# Editing an antibody Fv against a Dabb family protein

The target is a Dabb family protein from a Chloroflexia bacterium: MVIHTVFFRYRSTATPDQIDEVQSAIAGLVERVPGVGRFQAGGNVSPEAGSHGHGYDWGFVMTFPDLAARDAYIAHPDYSAAAALVEPVVEAAMVFDIGA

The starting Fv, numbered sequentially along each chain: VH: DVQLQESGPSLVKPSQTLSLTCSVTGDDVGGWNWSWIRKFPGNRLEYMGYVYVDGFLDYNPSLKSRISITRDTSKNQYYLDLNSVTTEDTATYYCANYGFSYWGQGTLVTVSA VL: DIVLTQSPATLSVTPGNSVSLSCRASQSVESKLHWYQQKSHESPRLLIKYANKLESGIPSRFSGSGSGTDFTLSINSVETEDFGMYFCQQFGGEPLTFGGGTKLEIK

Predicted structure:
Amino acid sequence: MVIHTVFFRYRSTATPDQIDEVQSAIAGLVERVPGVGRFQAGGNVSPEAGSHGHGYDWGFVMTFPDLAARDAYIAHPDYSAAAALVEPVVEAAMVFDIGA
Amino acid sequence: DVQLQESGPSLVKPSQTLSLTCSVTGDDVGGWNWSWIRKFPGNRLEYMGYVYVDGFLDYNPSLKSRISITRDTSKNQYYLDLNSVTTEDTATYYCANYGFSYWGQGTLVTVSA
Amino acid sequence: DIVLTQSPATLSVTPGNSVSLSCRASQSVESKLHWYQQKSHESPRLLIKYANKLESGIPSRFSGSGSGTDFTLSINSVETEDFGMYFCQQFGGEPLTFGGGTKLEIK
């Protein structure tokens, strides 16, 4: 199992409508791309977010049965379409995949 | 173009196991996450559980001791077993995908002596 | 469990008029709420995702609003095919739960 963890820091120019579109596009991948298991997303609720959050605004977790399924997800056309919406809205992304 | 269809008995006796099949066409069962939902008389809907592609099972806590969801990718089907049924389990049972954008037509199961 | 309370239980409307259906959650679900329509002898049909996102193929006379605990489904200029049951459903807390429904009927 692979736990795909991604955090976004939004550009200061990002509008609420753009942020909403990005978040909706990411959530929609669960229904459009095969092999995506569990999905959770949200803002940083940690009390330590100011000191240890490093400015990241929003994150999500997706699970995959294995690394091949995760790689197929990254290669999927619908992933590429979502990534194109992300590019003008997100200034930085952290990707951290955990093997389990 | 995904289609789901429930099948199984329409009448089950109390204390028996209710067993239903969801047959899927237009997509692979093994590539997606699937659920069971039921609708009681009086229009109350209840989420029963999910089976995920990564093998994780999520069951409604109210059913956890009695419910089992499994799948057979070679037949492109997934299944519901509900043990020890009572008349309170009388409902229309639906299979649905994750996100509930595709539903089967529903099958009425009556639990009666 | 998060309880979703829908009101009114029944809503009578003349076609062409507009209506609003209420869904209130017992605790915040953020925007993690969907709306469904179910007509007699049919399966539920997804209308609105994430409180306000219109599902593909759903007429634009349907719209959703709200966040946290108070949500509204609006139907502008109700058509005869809109009569039936409407359910809200939350996925902000476990287990997933549905509201008791609002029956939309002809006045």

Nothing here is measured; every structure and outcome is a prediction.

## Light-chain E30Y, K32F and N52K

If these edits are applied, predicted binding goes up. Light-chain K32 only grazes target A41, whereas F32 lies against Q23, A27, F39, A41 and W58, a largely nonpolar patch suited to a ring. Two previously idle light-chain positions also engage: Y30 meets target G42 and hydrogen-bonds to the G43 backbone, while K52 pairs with target D17 and D20. Light-chain K53 loses its own bridge to D20. The edits share the credit, and this variant becomes the running best.

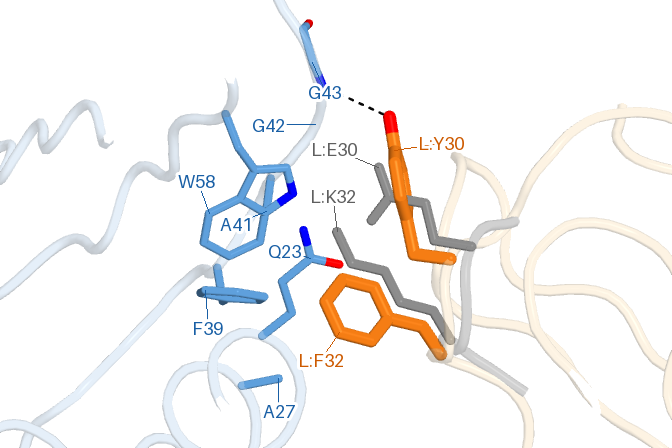
Light-chain K32F and E30Y by target Q23, A27, F39, G42 and W58, with the old binder overlaid on the new pose (old side chains gray, new orange, target blue). The close-ups each come from a single predicted structure, whose polar contacts are dashed; some don't hold up in repeat predictions, and the text doesn't count them.

## Heavy-chain Y52R, light-chain Y30H and Y50W

This variant probably binds far less strongly, and modelling finds no reliable placement for it. Heavy-chain Y52 rests on target G37 and R38, so arginine may face charge repulsion. Light-chain Y50 sits against target S24, A27 and G28, where tryptophan may be too bulky, and histidine may not reproduce the light-chain Y30 contacts.

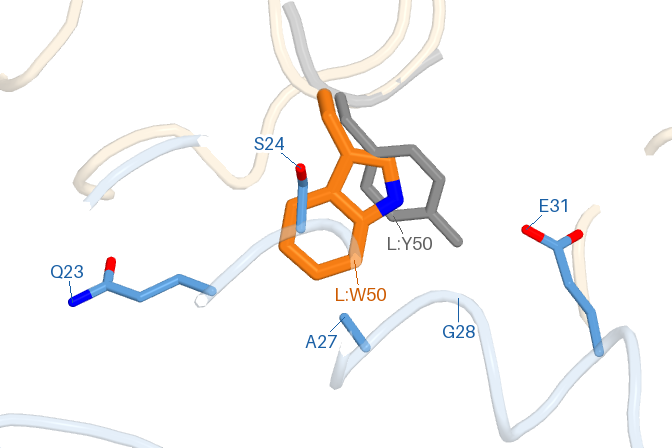
Light-chain Y50W, overlaid on the earlier pose, by target S24, A27, G28 and E31.

## Heavy-chain D54E and F56Y, light-chain K52R

For this variant, predicted affinity holds steady. The longer heavy-chain E54 keeps target T63 and P65 and reaches M1, G37 and the R38 backbone, but heavy-chain Y56 loses the packing on R38. Light-chain R52 preserves both salt bridges. Gains and losses may cancel, and the edits are dropped.

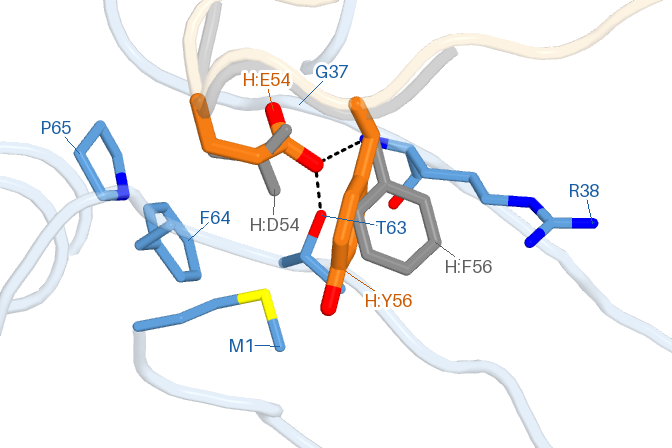
Heavy-chain D54E and F56Y by target M1, R38, T63 and P65.

## Heavy-chain Y98F, light-chain F32L

With these edits in place, the Fv is predicted to bind far worse, and its position becomes uncertain. Leucine may cover the nonpolar patch less well than light-chain F32, while heavy-chain Y98, against target V30 and E31, loses its hydroxyl. Either could be responsible.

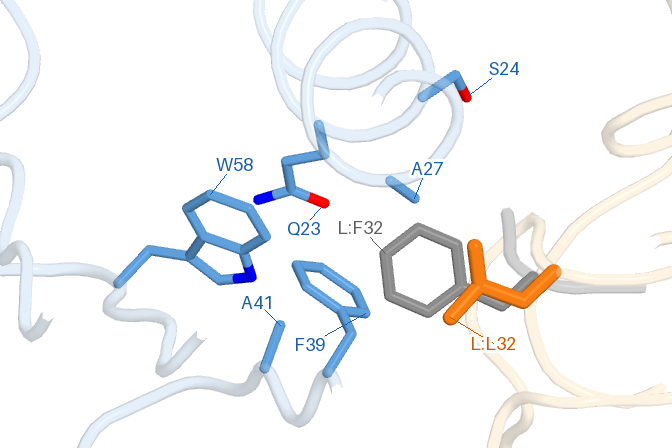
Light-chain F32L by target Q23, A27, F39, A41 and W58.

## Heavy-chain D54E, light-chain Y30F

If both edits are made, computed binding stays flat. Heavy-chain E54 again reaches the target R38 backbone. Light-chain F30 gives up the hydrogen bond to target G43 but lies against G42 and W58, suggesting that the ring matters more than the hydroxyl. The running best stands.

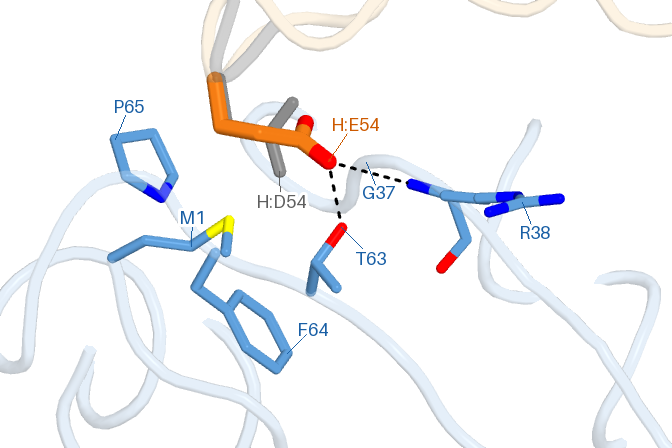
Heavy-chain D54E by target R38, T63 and P65.

## Heavy-chain D54K and Y98T

The D54K and Y98T variant is expected to bind far less strongly, with no dependable complex to inspect. Lysine reverses the charge of a side chain hydrogen-bonded to target T63, and threonine removes the ring lying on target V30 and E31. Both could hurt.

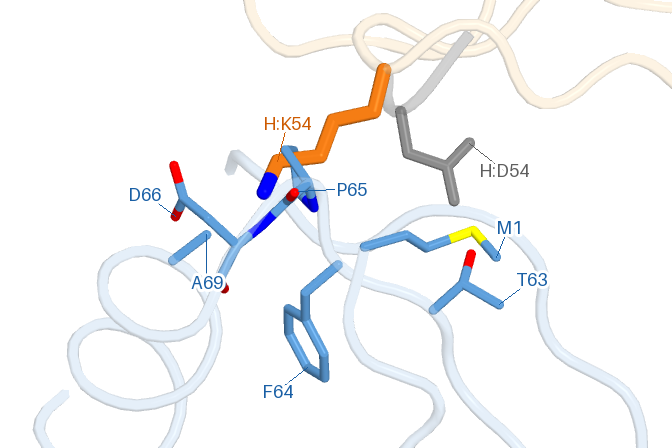
Heavy-chain D54K, overlaid on the earlier pose, by target T63, P65 and D66.

## Heavy-chain W32Y and N33S, light-chain Y30K

Here modelled affinity declines steeply, and no convincing pose emerges. In the running best, heavy-chain W32 spans target E31 through P34, and heavy-chain N33 hydrogen-bonds to the target V36 backbone. Smaller replacements may fall short, while light-chain Y30K takes the ring off target G42.

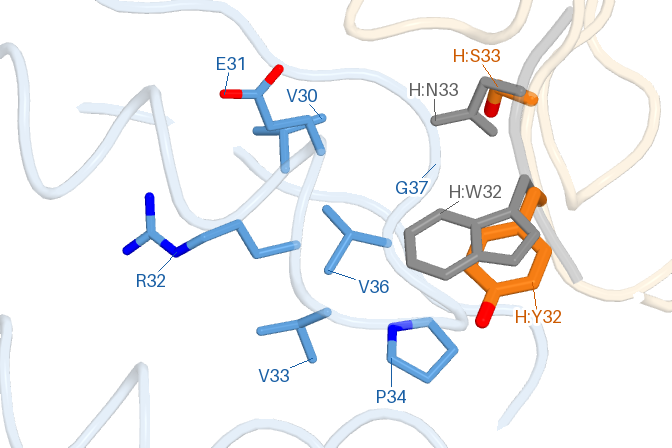
Heavy-chain W32Y and N33S by target E31, R32, P34 and V36.

## Light-chain S31P and F32S

With this pair in place, predicted binding is worse. Proline loses the hydrogen bond to target D20, and serine leaves the patch around target A27 and W58 uncovered. Neighbouring light-chain Y30 also disengages, suggesting that the loop's contacts depend on one another.

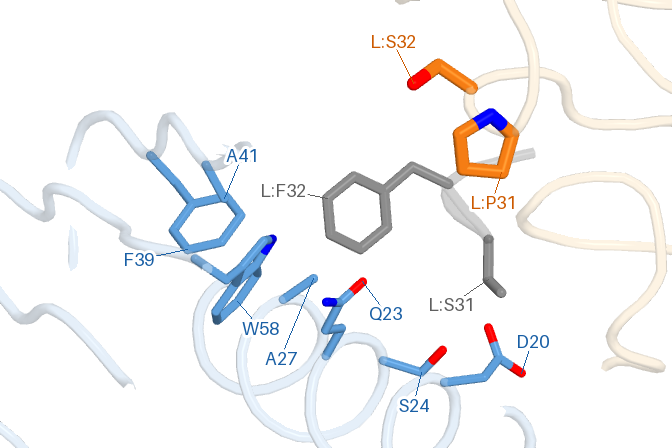
Light-chain S31P and F32S by target D20, A27, F39 and W58.

## Heavy-chain G31K, light-chain E94L

If these edits are applied, predicted binding rises. Light-chain L94 settles against target Q40, which glutamate only brushes. Heavy-chain K31 keeps glycine's backbone hydrogen bond to target G35, and heavy-chain Y98 slips off target E31. Leucine's packing is the visible gain, though neither edit is tested alone. Both carry forward.

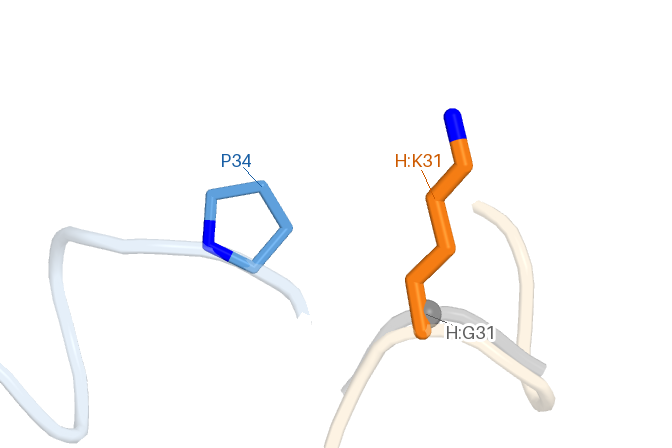
Heavy-chain G31K by target P34.

## Light-chain Y50F and F91S

This variant is predicted to bind more strongly and becomes the running best. Light-chain F50 stays on target S24, A27 and G28, small helix residues that let a ring lie close, but loses the hydrogen bond to E31. F91S removes a glancing contact with target A27, and light-chain S31 gains packing against target D20. These contacts do not readily explain the improvement.

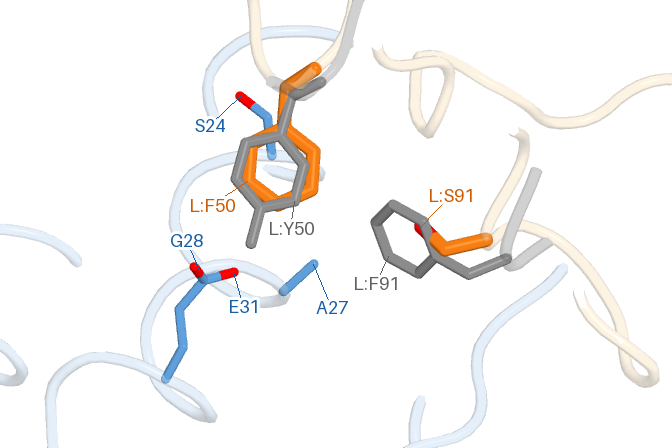
Light-chain Y50F and F91S by target S24, A27, G28 and E31.

## Heavy-chain D28E, light-chain Y30G and F50Y

For this variant, computed affinity declines. Glycine forfeits the light-chain Y30 contacts with target G42, G43 and W58, a likely cost. The restored light-chain Y50 hydrogen-bonds to the target G28 backbone, and heavy-chain position 28 stays out of contact.

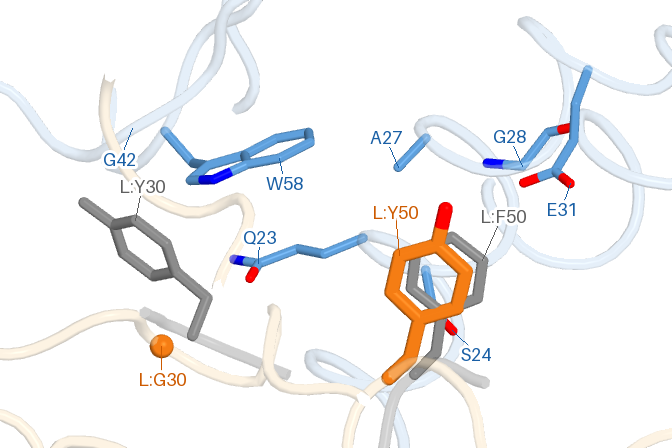
Light-chain F50Y and Y30G by target S24, G28, G42 and W58.

## Heavy-chain D28E and L57T

With D28E and L57T in place, the Fv is expected to bind about the same. Neither position holds the target before or after, which fits the outcome, and neither edit is kept.

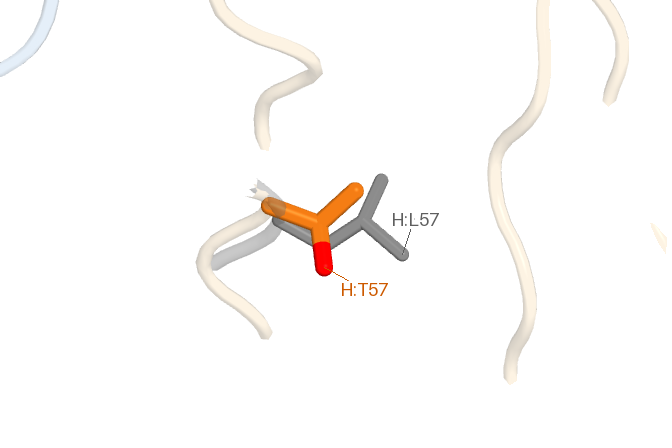
Heavy-chain L57T, with no target residue near enough to draw.

## Light-chain F50T and K53M

If both edits are made, predicted binding drops sharply. Threonine hydrogen-bonds to target S24 but no longer covers A27 and G28. Methionine, uncharged, loses lysine's salt bridge to target E21 and hydrogen bond to S24. The helix thus loses both nonpolar and polar partners, which may explain the size of the drop.

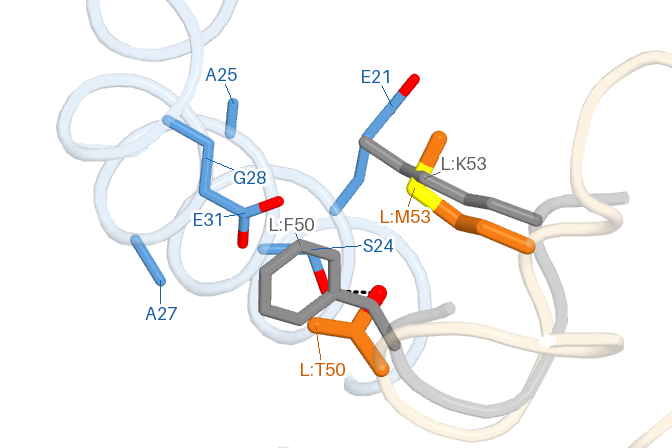
Light-chain F50T and K53M by target E21, S24, A27 and G28.

## Light-chain S31D and G92T

This variant is modelled to bind far less strongly. Light-chain S31 hydrogen-bonds to target D20, and aspartate puts a like charge there instead; light-chain S67 loses its bond to D20 too. Repulsion is the likely explanation, although light-chain T92, which gains a backbone hydrogen bond to target Q40, is not tested separately.

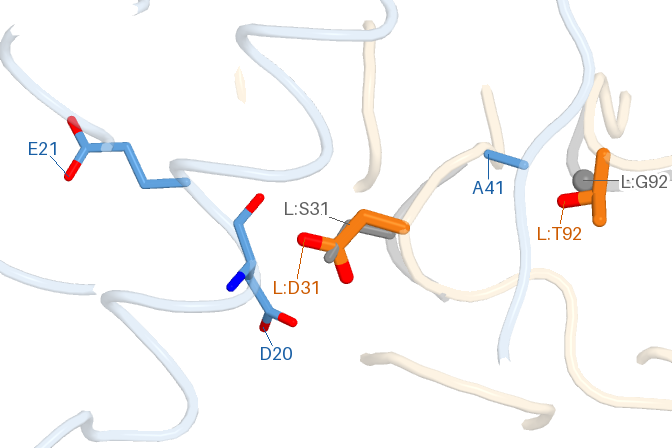
Light-chain S31D and G92T by target D20, E21 and A41.

## Heavy-chain L57T and G99A, light-chain L96V

For this variant, predicted affinity improves, and all three edits carry forward. Heavy-chain A99 adds a methyl against target E31, which glycine hardly reaches. The heavy-chain T57 backbone hydrogen-bonds to target R38, and heavy-chain D58 pairs with that arginine as heavy-chain F56 shifts to target M1. Light-chain position 96 remains out of contact. L57T brings no gain alongside D28E, so any benefit from it probably depends on context.

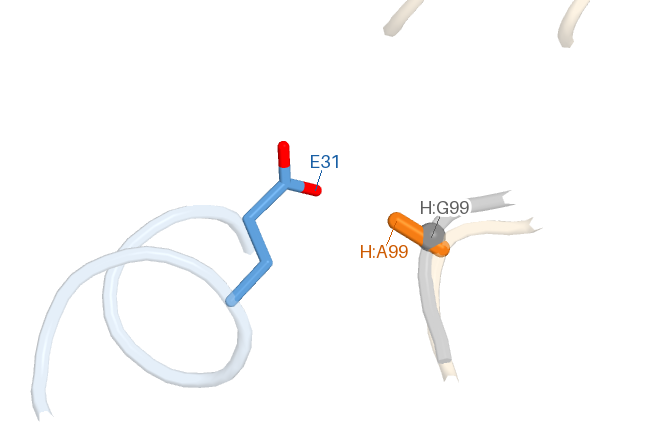
Heavy-chain G99A by target E31.

## Heavy-chain Y98A, light-chain K53E

With these edits in place, computed binding is worse. Alanine loses the ring's contact with target V30. Light-chain position 53 only skims the helix either way, though glutamate may be unwelcome near its acidic residues.

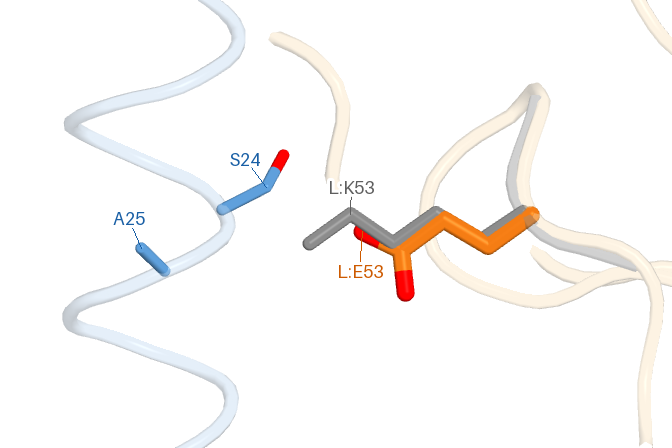
Light-chain K53E by target S24 and A25.

## The final design and what the target wants

The overall best carries heavy-chain G31K, L57T and G99A with light-chain E30Y, K32F, Y50F, N52K, F91S, E94L and L96V. It is predicted to bind far better than the start, with a confidently modelled interface.

Its sequence: VH: DVQLQESGPSLVKPSQTLSLTCSVTGDDVGKWNWSWIRKFPGNRLEYMGYVYVDGFTDYNPSLKSRISITRDTSKNQYYLDLNSVTTEDTATYYCANYAFSYWGQGTLVTVSA VL: DIVLTQSPATLSVTPGNSVSLSCRASQSVYSFLHWYQQKSHESPRLLIKFAKKLESGIPSRFSGSGSGTDFTLSINSVETEDFGMYFCQQSGGLPVTFGGGTKLEIK

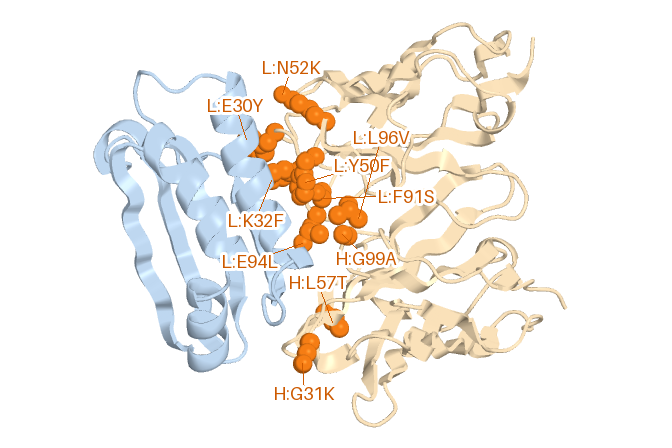
The final complex, target pale blue and binder pale orange, with edited side chains as orange spheres.

On the light chain, the predictions favor aromatic rings: tyrosine or phenylalanine at 30 against target G42 and W58, phenylalanine at 32 against target Q23, A27 and W58, and phenylalanine at 50 over target S24, A27 and G28. The acidic target D17 and D20 suit lysine or arginine at light-chain 52 and a small hydrogen-bond donor at light-chain 31.

On the heavy chain, they favor keeping W32 across target E31 to P34, N33 on the target backbone, Y52 against target R38 and Y98 on target V30. An acid fits at heavy-chain 54, alanine at 99, and aspartate at 58 to pair with target R38.

They argue against shrinking these rings, placing an acid beside target D20, or putting positive charge at heavy-chain 52 or 54, though each warning rests on edits made in combination.